Student: Which two chains are we working with?

Tutor: The target is a DUF1876 domain-containing protein from Micromonosporaceae, and the sequence shown may be only one domain of it.
Target sequence: MTAMKRWNVEILIGEVDNRTYAEAQLYDEIRDDLVGTGQARLRPDEPDIPEIGDEIAVSRALSELGHRLLVAAAGDLEEATHHHVSLER
The binder is a nanobody, numbered sequentially along the chain rather than by an antibody scheme.
Starting binder sequence: EVQLVESGGGLVQAGGSLRLSCAASGFTVSNRAMYWYRQAPGKEREWVAAILVAGITFYADSVKGRFTISRDNSKNTVYLQMNSLKPEDTAVYYCNVRKLAGGGLVKDYWGQGTQVTVSS

This is the structural model for those sequences.
């Protein structure tokens, strides 16, 4: 019915010790395992700039989420192809 | 049909301990960030603790070092171990999760809450 869809990704960021942690969760009606995680660690010889830690951790979390989406899409295509091929044969 | 059911509240003397449980159904607790909040009479609901999907935990300053959030994935349950309780910890405690509701809207889901009363 609708030509447009809306997805929601929630990003949670937290800092413990010298590490920034991020989690990016894609909200879906059926799948509840679409989450990517990432972290950033400040090395002893680097400046402590909080925005950089956030950016790195979030970038890594979003990259993992993107990969999980691609894997999910590949799995869905294989399932549909097997069903289609089975019915045609 | 997300459901959250808290339990373990009660009356305890200051300095005592309680362990709260949040039994979840309709989703897998290890796939979501899970939260504890509390609400004292006449006050706004306030965040207490969080456990992220990766298992990393965060706490409000007022409870840090005294409270521990954890989960047992085999029981689909989240816990709040509360030690060194103070009268100011008296509140109804709620667990919380955010999930997609119909229409593309993300909604907060809450349990019924469990009362914790700390006497001096």
Everything here, structures and outcomes alike, is computed; nothing has been measured.

Student: Where does the nanobody sit?

Tutor: On a target surface made mostly of strands, including Glu10, Leu12, Tyr21, Glu23, Gln25, Tyr27 and Val35, with loop residues such as Asp28, Glu29, Asp32 and Asp33 alongside. It is rich in acidic side chains, with some greasy and aromatic patches between them. In the starting model, binder CDR1 lies near Gln25 and Asp32, CDR2 runs along Glu23 and Tyr21 to Val16, and CDR3 covers Glu10, Tyr27 and Asn8. Each trial changes the best design so far, which I'll call the incumbent.

Student: Trial 1 makes two mutations, Tyr35 to Thr in CDR1 and Val53 to Tyr in CDR2. What happens?

Tutor: A predicted tie, so the incumbent stays. Binder Tyr35 only grazes target Leu12, and Thr35 makes no steady contact. Tyr53 keeps the backbone hydrogen bond to target Glu23 and adds a hydrogen bond to Arg68, but it trades Val53's packing against Glu23 and Val35 for packing against Val35 and Thr37. Perhaps the gains and losses roughly cancel.

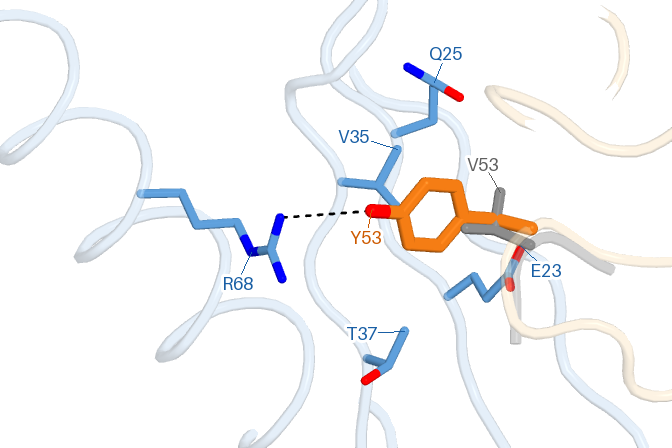
Val53 to Tyr on the binder, with the old side chain in gray, the new one in orange and target residues Glu23, Gln25, Val35, Thr37 and Arg68 in blue. Only one of the repeated predictions is pictured each time, with dashes for its possible hydrogen bonds; some don't hold up in repeat predictions, and the text doesn't count them.

Student: Trial 2 pairs Arg32 to Lys in CDR1 with Leu52 to Glu in CDR2. Does keeping the positive charge at 32 help?

Tutor: The pair scores far below the incumbent, which is kept. Arg32 had hydrogen-bonded to and rested against target Gln25, while Leu52 lay against Glu23. The model can't place the variant with confidence, so there are no new contacts to read. Putting a negative Glu beside the target's Glu23 is a plausible cause, but the two mutations can't be separated here.

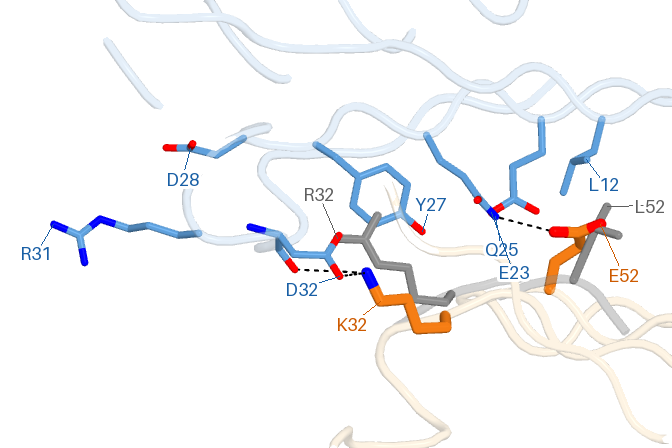
Arg32 to Lys and Leu52 to Glu on the binder, near target residues Leu12, Glu23, Gln25, Tyr27, Asp28, Arg31 and Asp32.

Student: Trial 3 changes Leu52 alone, to Asn. That side chain is polar but uncharged.

Tutor: It is a large predicted loss, and Leu52 remains. Again the model offers no trustworthy placement. Since this mutation stands alone, the loss belongs to it: a polar side chain probably can't replace the greasy contact Leu52 makes with the target's Glu23.

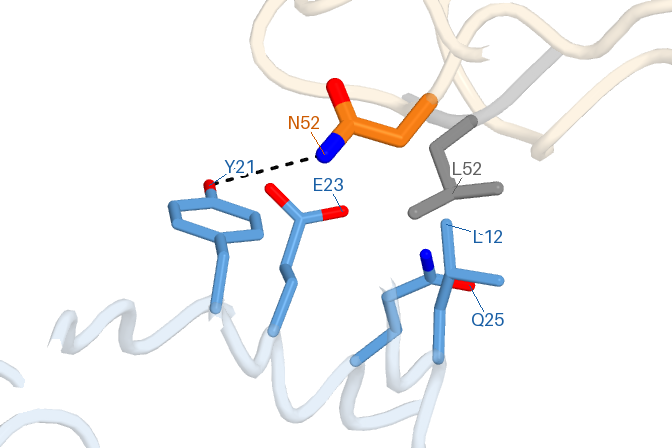
Leu52 to Asn on the binder, near target residues Leu12, Tyr21, Glu23 and Gln25.

Student: Trial 4 combines Asn31 to Ser in CDR1 with Phe58 to Tyr in CDR2. Both look conservative.

Tutor: Yet together they underperform the incumbent in silico by a wide margin, and neither is kept. Asn31 had made a backbone hydrogen bond to target Gln25, a side-chain one to Asp32, and contact with Asp32 and Asp33. Phe58 had covered Gly14, Glu15 and Val16. The variant's pose is too uncertain to show what replaced them, and the trial can't say which mutation does the harm.

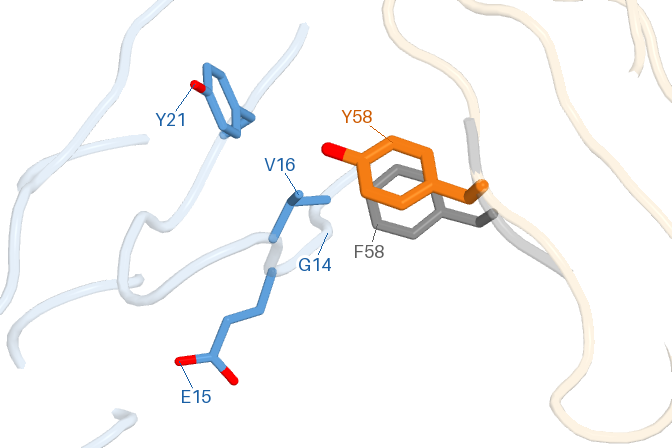
Phe58 to Tyr on the binder, near target residues Gly14, Glu15, Val16 and Tyr21.

Student: Trial 5 returns to Leu52 to Glu, now with Gly104 to Gln in CDR3. Is there a pose to read this time?

Tutor: There is, and it scores below the incumbent, a plain loss; the incumbent stands. Glu52 now leans on target Leu12 with its negative charge close to Glu23, which is probably unfavorable. Gln104 rests against Arg6, but the backbone hydrogen bond Gly104 made to Asn8 is gone. The whole pose shifts: binder Arg32 gains a salt bridge with Asp32, while Asn31 loses its contacts with Gln25 and Asp32. The blame can't be divided between the two mutations.

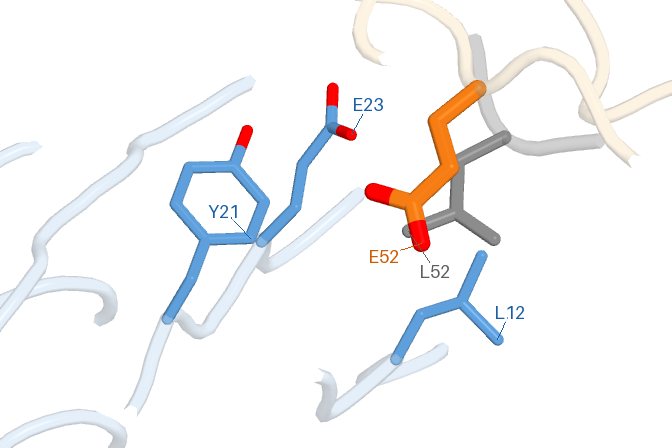
Leu52 to Glu on the binder, near target residues Leu12, Tyr21 and Glu23.

Student: Trial 6 is Arg98 to His, in CDR3. Can His do Arg's job?

Tutor: Not fully: this is a clear predicted loss, and Arg98 stays. Arg98 forms a salt bridge with target Glu10 and lies against Tyr27. His98 keeps only a hydrogen bond to Glu10. The pose shifts too, with binder Lys99 picking up contacts to Gln25 and Tyr27 while Asn31 loses its own to Gln25 and Asp32. A likely reason is that His, smaller and less reliably charged, answers Glu10 less well.

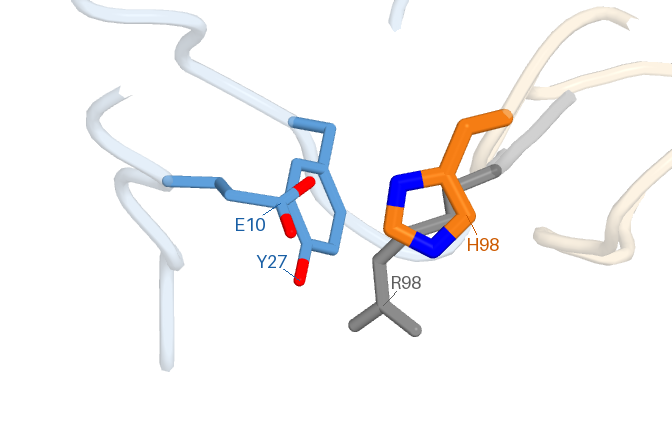
Arg98 to His on the binder, near target residues Glu10 and Tyr27.

Student: Trial 7 turns to Ala54 in CDR2 and makes it Phe.

Tutor: It scores far below the incumbent, so Ala54 remains. Ala54 touches the target only through a backbone hydrogen bond to Glu23. With Phe there, the model finds no pose it trusts. The bulky, greasy ring may simply not suit this spot, though no contacts are available to confirm that.

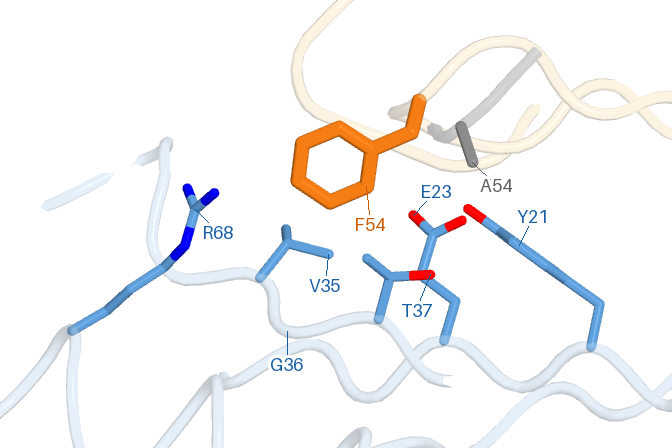
Ala54 to Phe on the binder, near target residues Tyr21, Glu23, Val35, Gly36, Thr37 and Arg68.

Student: Trial 8 keeps to the same position, with Ala54 to Gln.

Tutor: A clear predicted gain, and Gln54 joins the incumbent. The backbone hydrogen bond to target Glu23 survives, and the new side chain adds hydrogen bonds to Glu23 and to the backbone of Ala22, plus contact with Tyr21 and Thr37. The model gives up Asn31's backbone bond to Gln25. Gln is polar and uncharged, so it can probably bond beside Glu23 without repulsion.

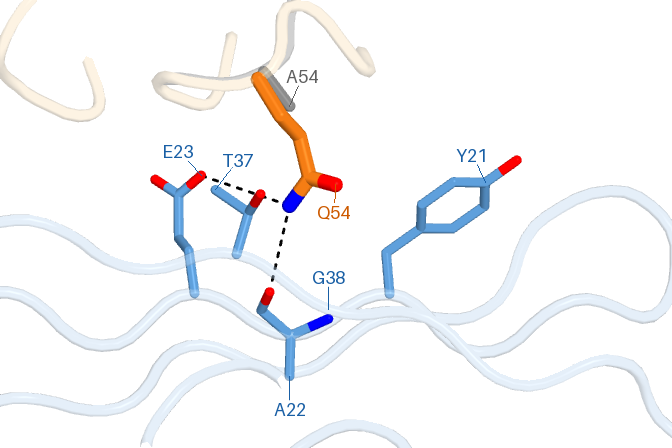
Ala54 to Gln on the binder, near target residues Tyr21, Ala22, Glu23, Thr37 and Gly38.

Student: Trial 9 changes that Gln54 to Tyr and also Lys99 to Asp in CDR3.

Tutor: The double mutant falls far below the incumbent in the predictions, and both residues revert. Gln54's hydrogen bonds are at stake, whereas Lys99 merely brushes target Tyr27. No reliable pose emerges. Asp99 would add negative charge to an already acidic neighborhood, and Tyr54 brings back a large ring; either could be responsible.

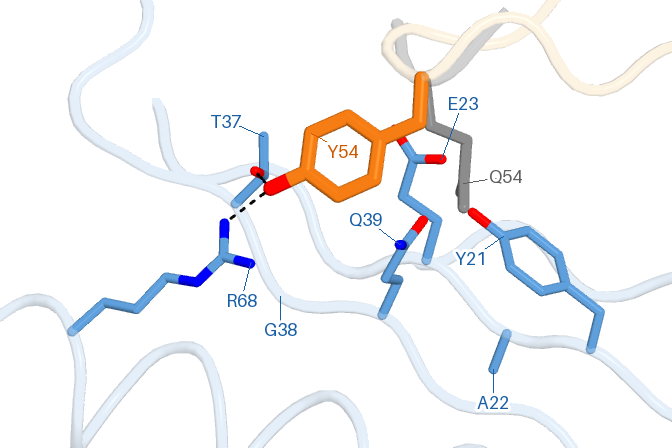
Gln54 to Tyr on the binder, near target residues Tyr21, Ala22, Glu23, Thr37, Gly38, Gln39 and Arg68.

Student: Trial 10 is Lys99 to Gly alone. That removes a positive charge facing an acidic target.

Tutor: Even so, it outperforms the incumbent in silico, clearly, and Gly99 is carried forward. The contact at 99 is as slight as before, just a brush with target Tyr27. The changes are elsewhere: Thr28 gains a hydrogen bond to Asp32, Arg32 reaches Tyr27, and Gln54 rests against Glu23. Why removing the side chain brings these about isn't clear from the contacts.

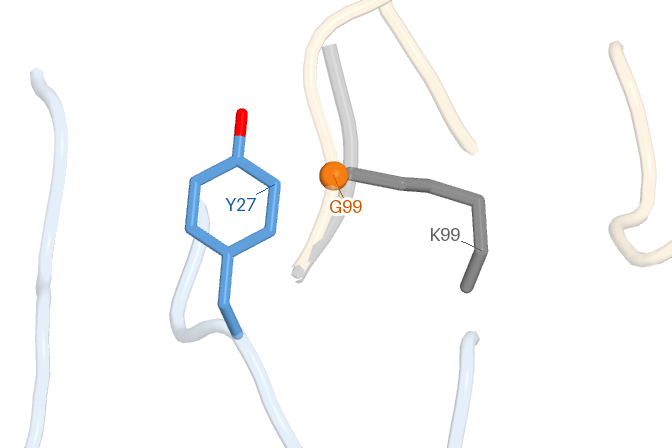
Lys99 to Gly on the binder, near target residue Tyr27.

Student: Trial 11 joins Leu52 to Asn with Arg98 to Leu.

Tutor: A large predicted loss; the incumbent is unchanged. Leu52 had lain against target Glu23, and Arg98 had held Glu10 by salt bridge and packing. The variant has no dependable pose. Asn52 already failed alone, and Leu98 has no charge to offer Glu10, so both may contribute.

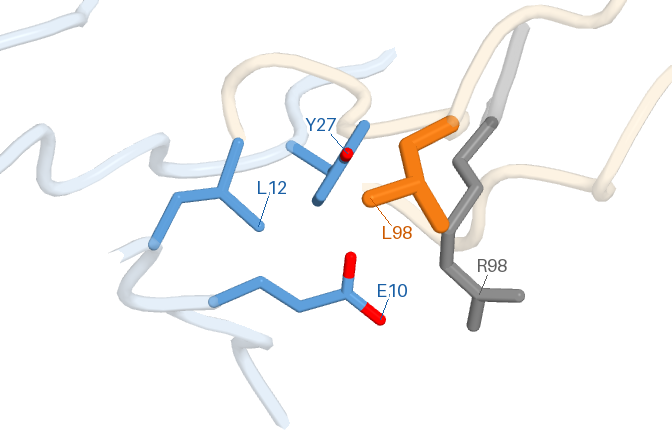
Arg98 to Leu on the binder, laid onto the earlier design's pose, near target residues Glu10, Leu12 and Tyr27.

Student: Trial 12 trims Phe58 to Leu.

Tutor: It comes out level with the incumbent, so Phe58 stays. Leu58 touches only target Gly14, losing Glu15 and Val16, and a few contacts from Thr28, Gln54 and Ile56 vanish as well. Given those losses, the tie isn't explained by the contacts; perhaps a greasy side chain is enough here.

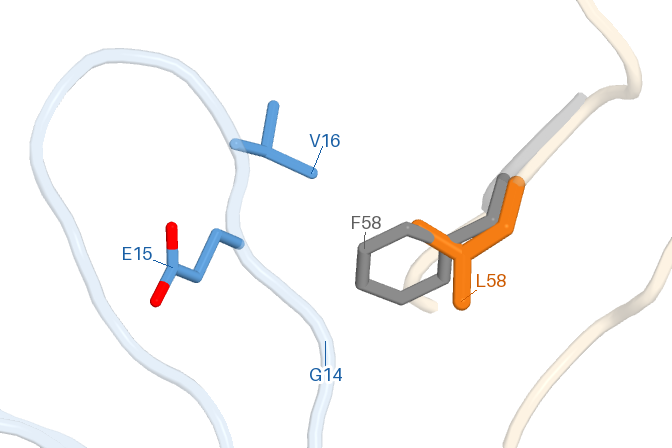
Phe58 to Leu on the binder, near target residues Gly14, Glu15 and Val16.

Student: Trial 13 is Val106 to Ile in CDR3, a single extra carbon.

Tutor: It scores below the incumbent, a plain loss, and Val106 is retained. Both side chains rest against target Asn8 and Tyr27. What disappears is Arg32's contact with Tyr27 and Ile56's with Val16. The added bulk may disturb the fit slightly, but the direct contacts don't show it.

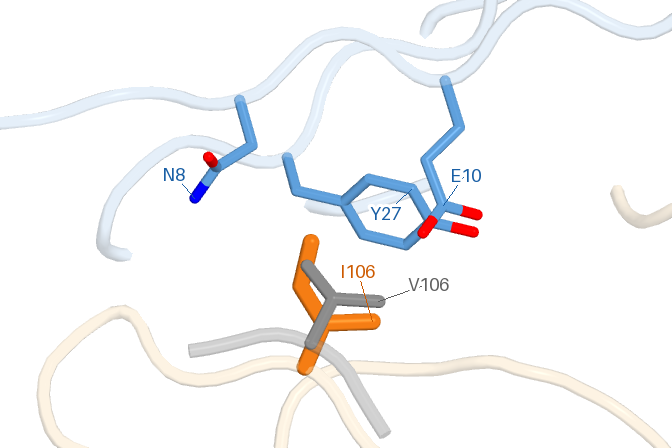
Val106 to Ile on the binder, near target residues Asn8, Glu10 and Tyr27.

Student: Trial 14 pairs Ile56 to Val in CDR2 with Leu100 to Pro in CDR3.

Tutor: The pair brings a clear predicted gain, and both mutations enter the incumbent. Val56 keeps its contact with target Tyr21 but drops Val16. Pro100 still covers Asp28 and Glu29 but leaves Tyr27, which Arg98 now reaches. Asn31 loses a hydrogen bond to the backbone of Asp32. Pro's rigidity might help the loop, but the trial can't credit either mutation alone.

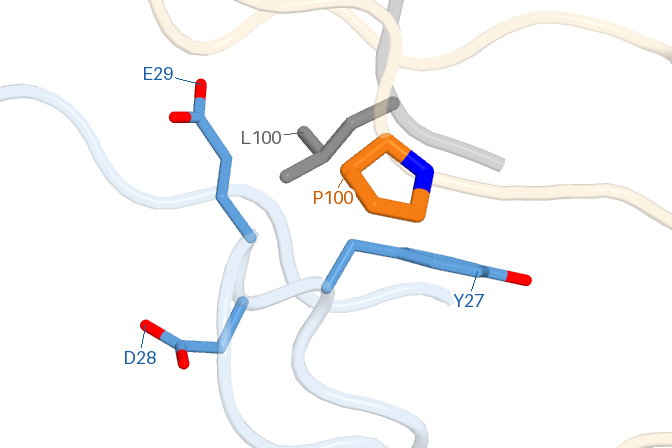
Leu100 to Pro on the binder, near target residues Tyr27, Asp28 and Glu29.

Student: Trial 15 is Leu105 to Tyr in CDR3.

Tutor: No real change is predicted, and Leu105 stays. Leu105 just grazes target Asn8, whereas Tyr105 hydrogen-bonds to and rests against Arg6. An extra contact evidently doesn't guarantee a better score, and the contacts don't say why.

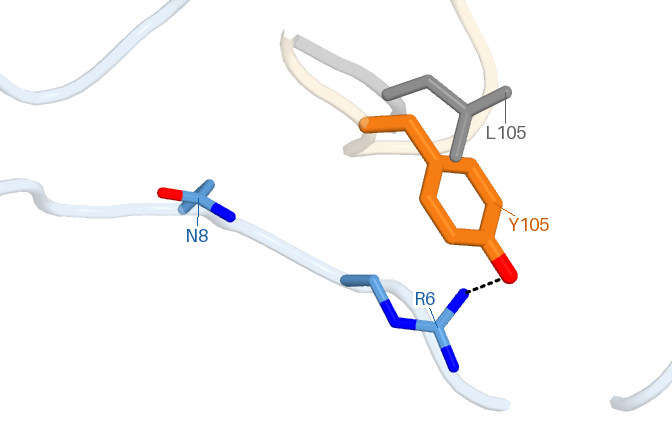
Leu105 to Tyr on the binder, near target residues Arg6 and Asn8.

Student: Trial 16 places two positive charges, Ala33 to Arg in CDR1 and Phe58 to Lys in CDR2.

Tutor: It underperforms the incumbent in silico by a large margin, and neither is adopted. Arg33 does form salt bridges with target Glu10 and Glu23 and leans on Leu12, which Ala33 scarcely met. Lys58, however, gives up Phe58's cover of Gly14 and Val16 and only skims Glu15. That lost greasy contact may matter, but the contacts don't account for so large a drop, and the mutations weren't separated.

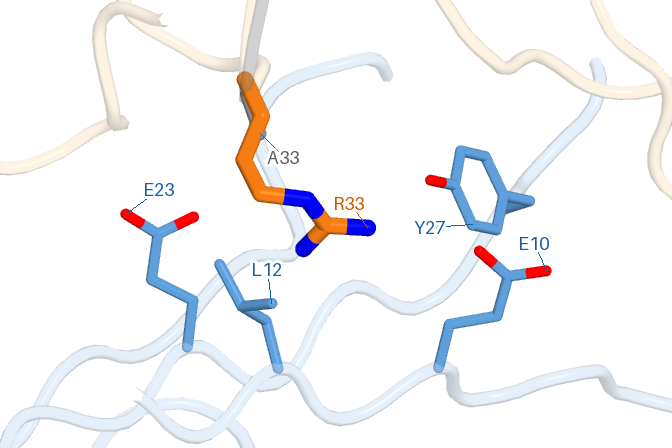
Ala33 to Arg on the binder, near target residues Glu10, Leu12, Glu23 and Tyr27.

Student: So which design ends up best?

Tutor: The incumbent from trial 14, carrying Ala54 to Gln, Ile56 to Val, Lys99 to Gly and Leu100 to Pro. It scores far above the start, with a confidently modelled interface, though whether it really binds is unknown.
Final binder sequence: EVQLVESGGGLVQAGGSLRLSCAASGFTVSNRAMYWYRQAPGKEREWVAAILVQGVTFYADSVKGRFTISRDNSKNTVYLQMNSLKPEDTAVYYCNVRGPAGGGLVKDYWGQGTQVTVSS

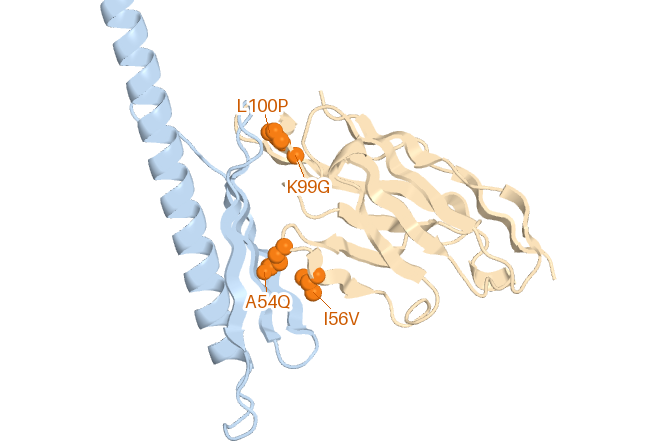
The whole final complex, with the target in pale blue, the binder in pale orange and the side chains that differ from the start as orange spheres.

Student: What does this target want from a binder?

Tutor: The predictions favor a greasy residue at binder position 52, against target Glu23: Asn fails alone, and Glu fares badly in both pairs that include it. At 54 they favor Gln, which bonds to Glu23 and the backbone of Ala22; Phe fails alone, and Tyr fails alongside another mutation. At 98 they favor Arg, whose positive charge meets Glu10; His is worse, and Leu fails in a pair.

Position 58 seems to want a greasy side chain near Gly14 and Val16. Phe and Leu tie, while Tyr and Lys appear only in losing pairs, so the case against them is weaker. Position 106 prefers Val to the larger Ile. Gly suits 99, where Asp is suspect but untested alone. Val56 and Pro100 are favored only as a pair. In CDR1, Asn31 and Arg32 make polar contacts with Gln25 and Asp32 worth keeping, though their replacements were never tried singly.

The broad caution is to avoid negative charge facing this acidic surface, and not to assume that added positive charge or extra contacts will pay: Arg33 with Lys58 loses heavily, and Tyr105 gains nothing.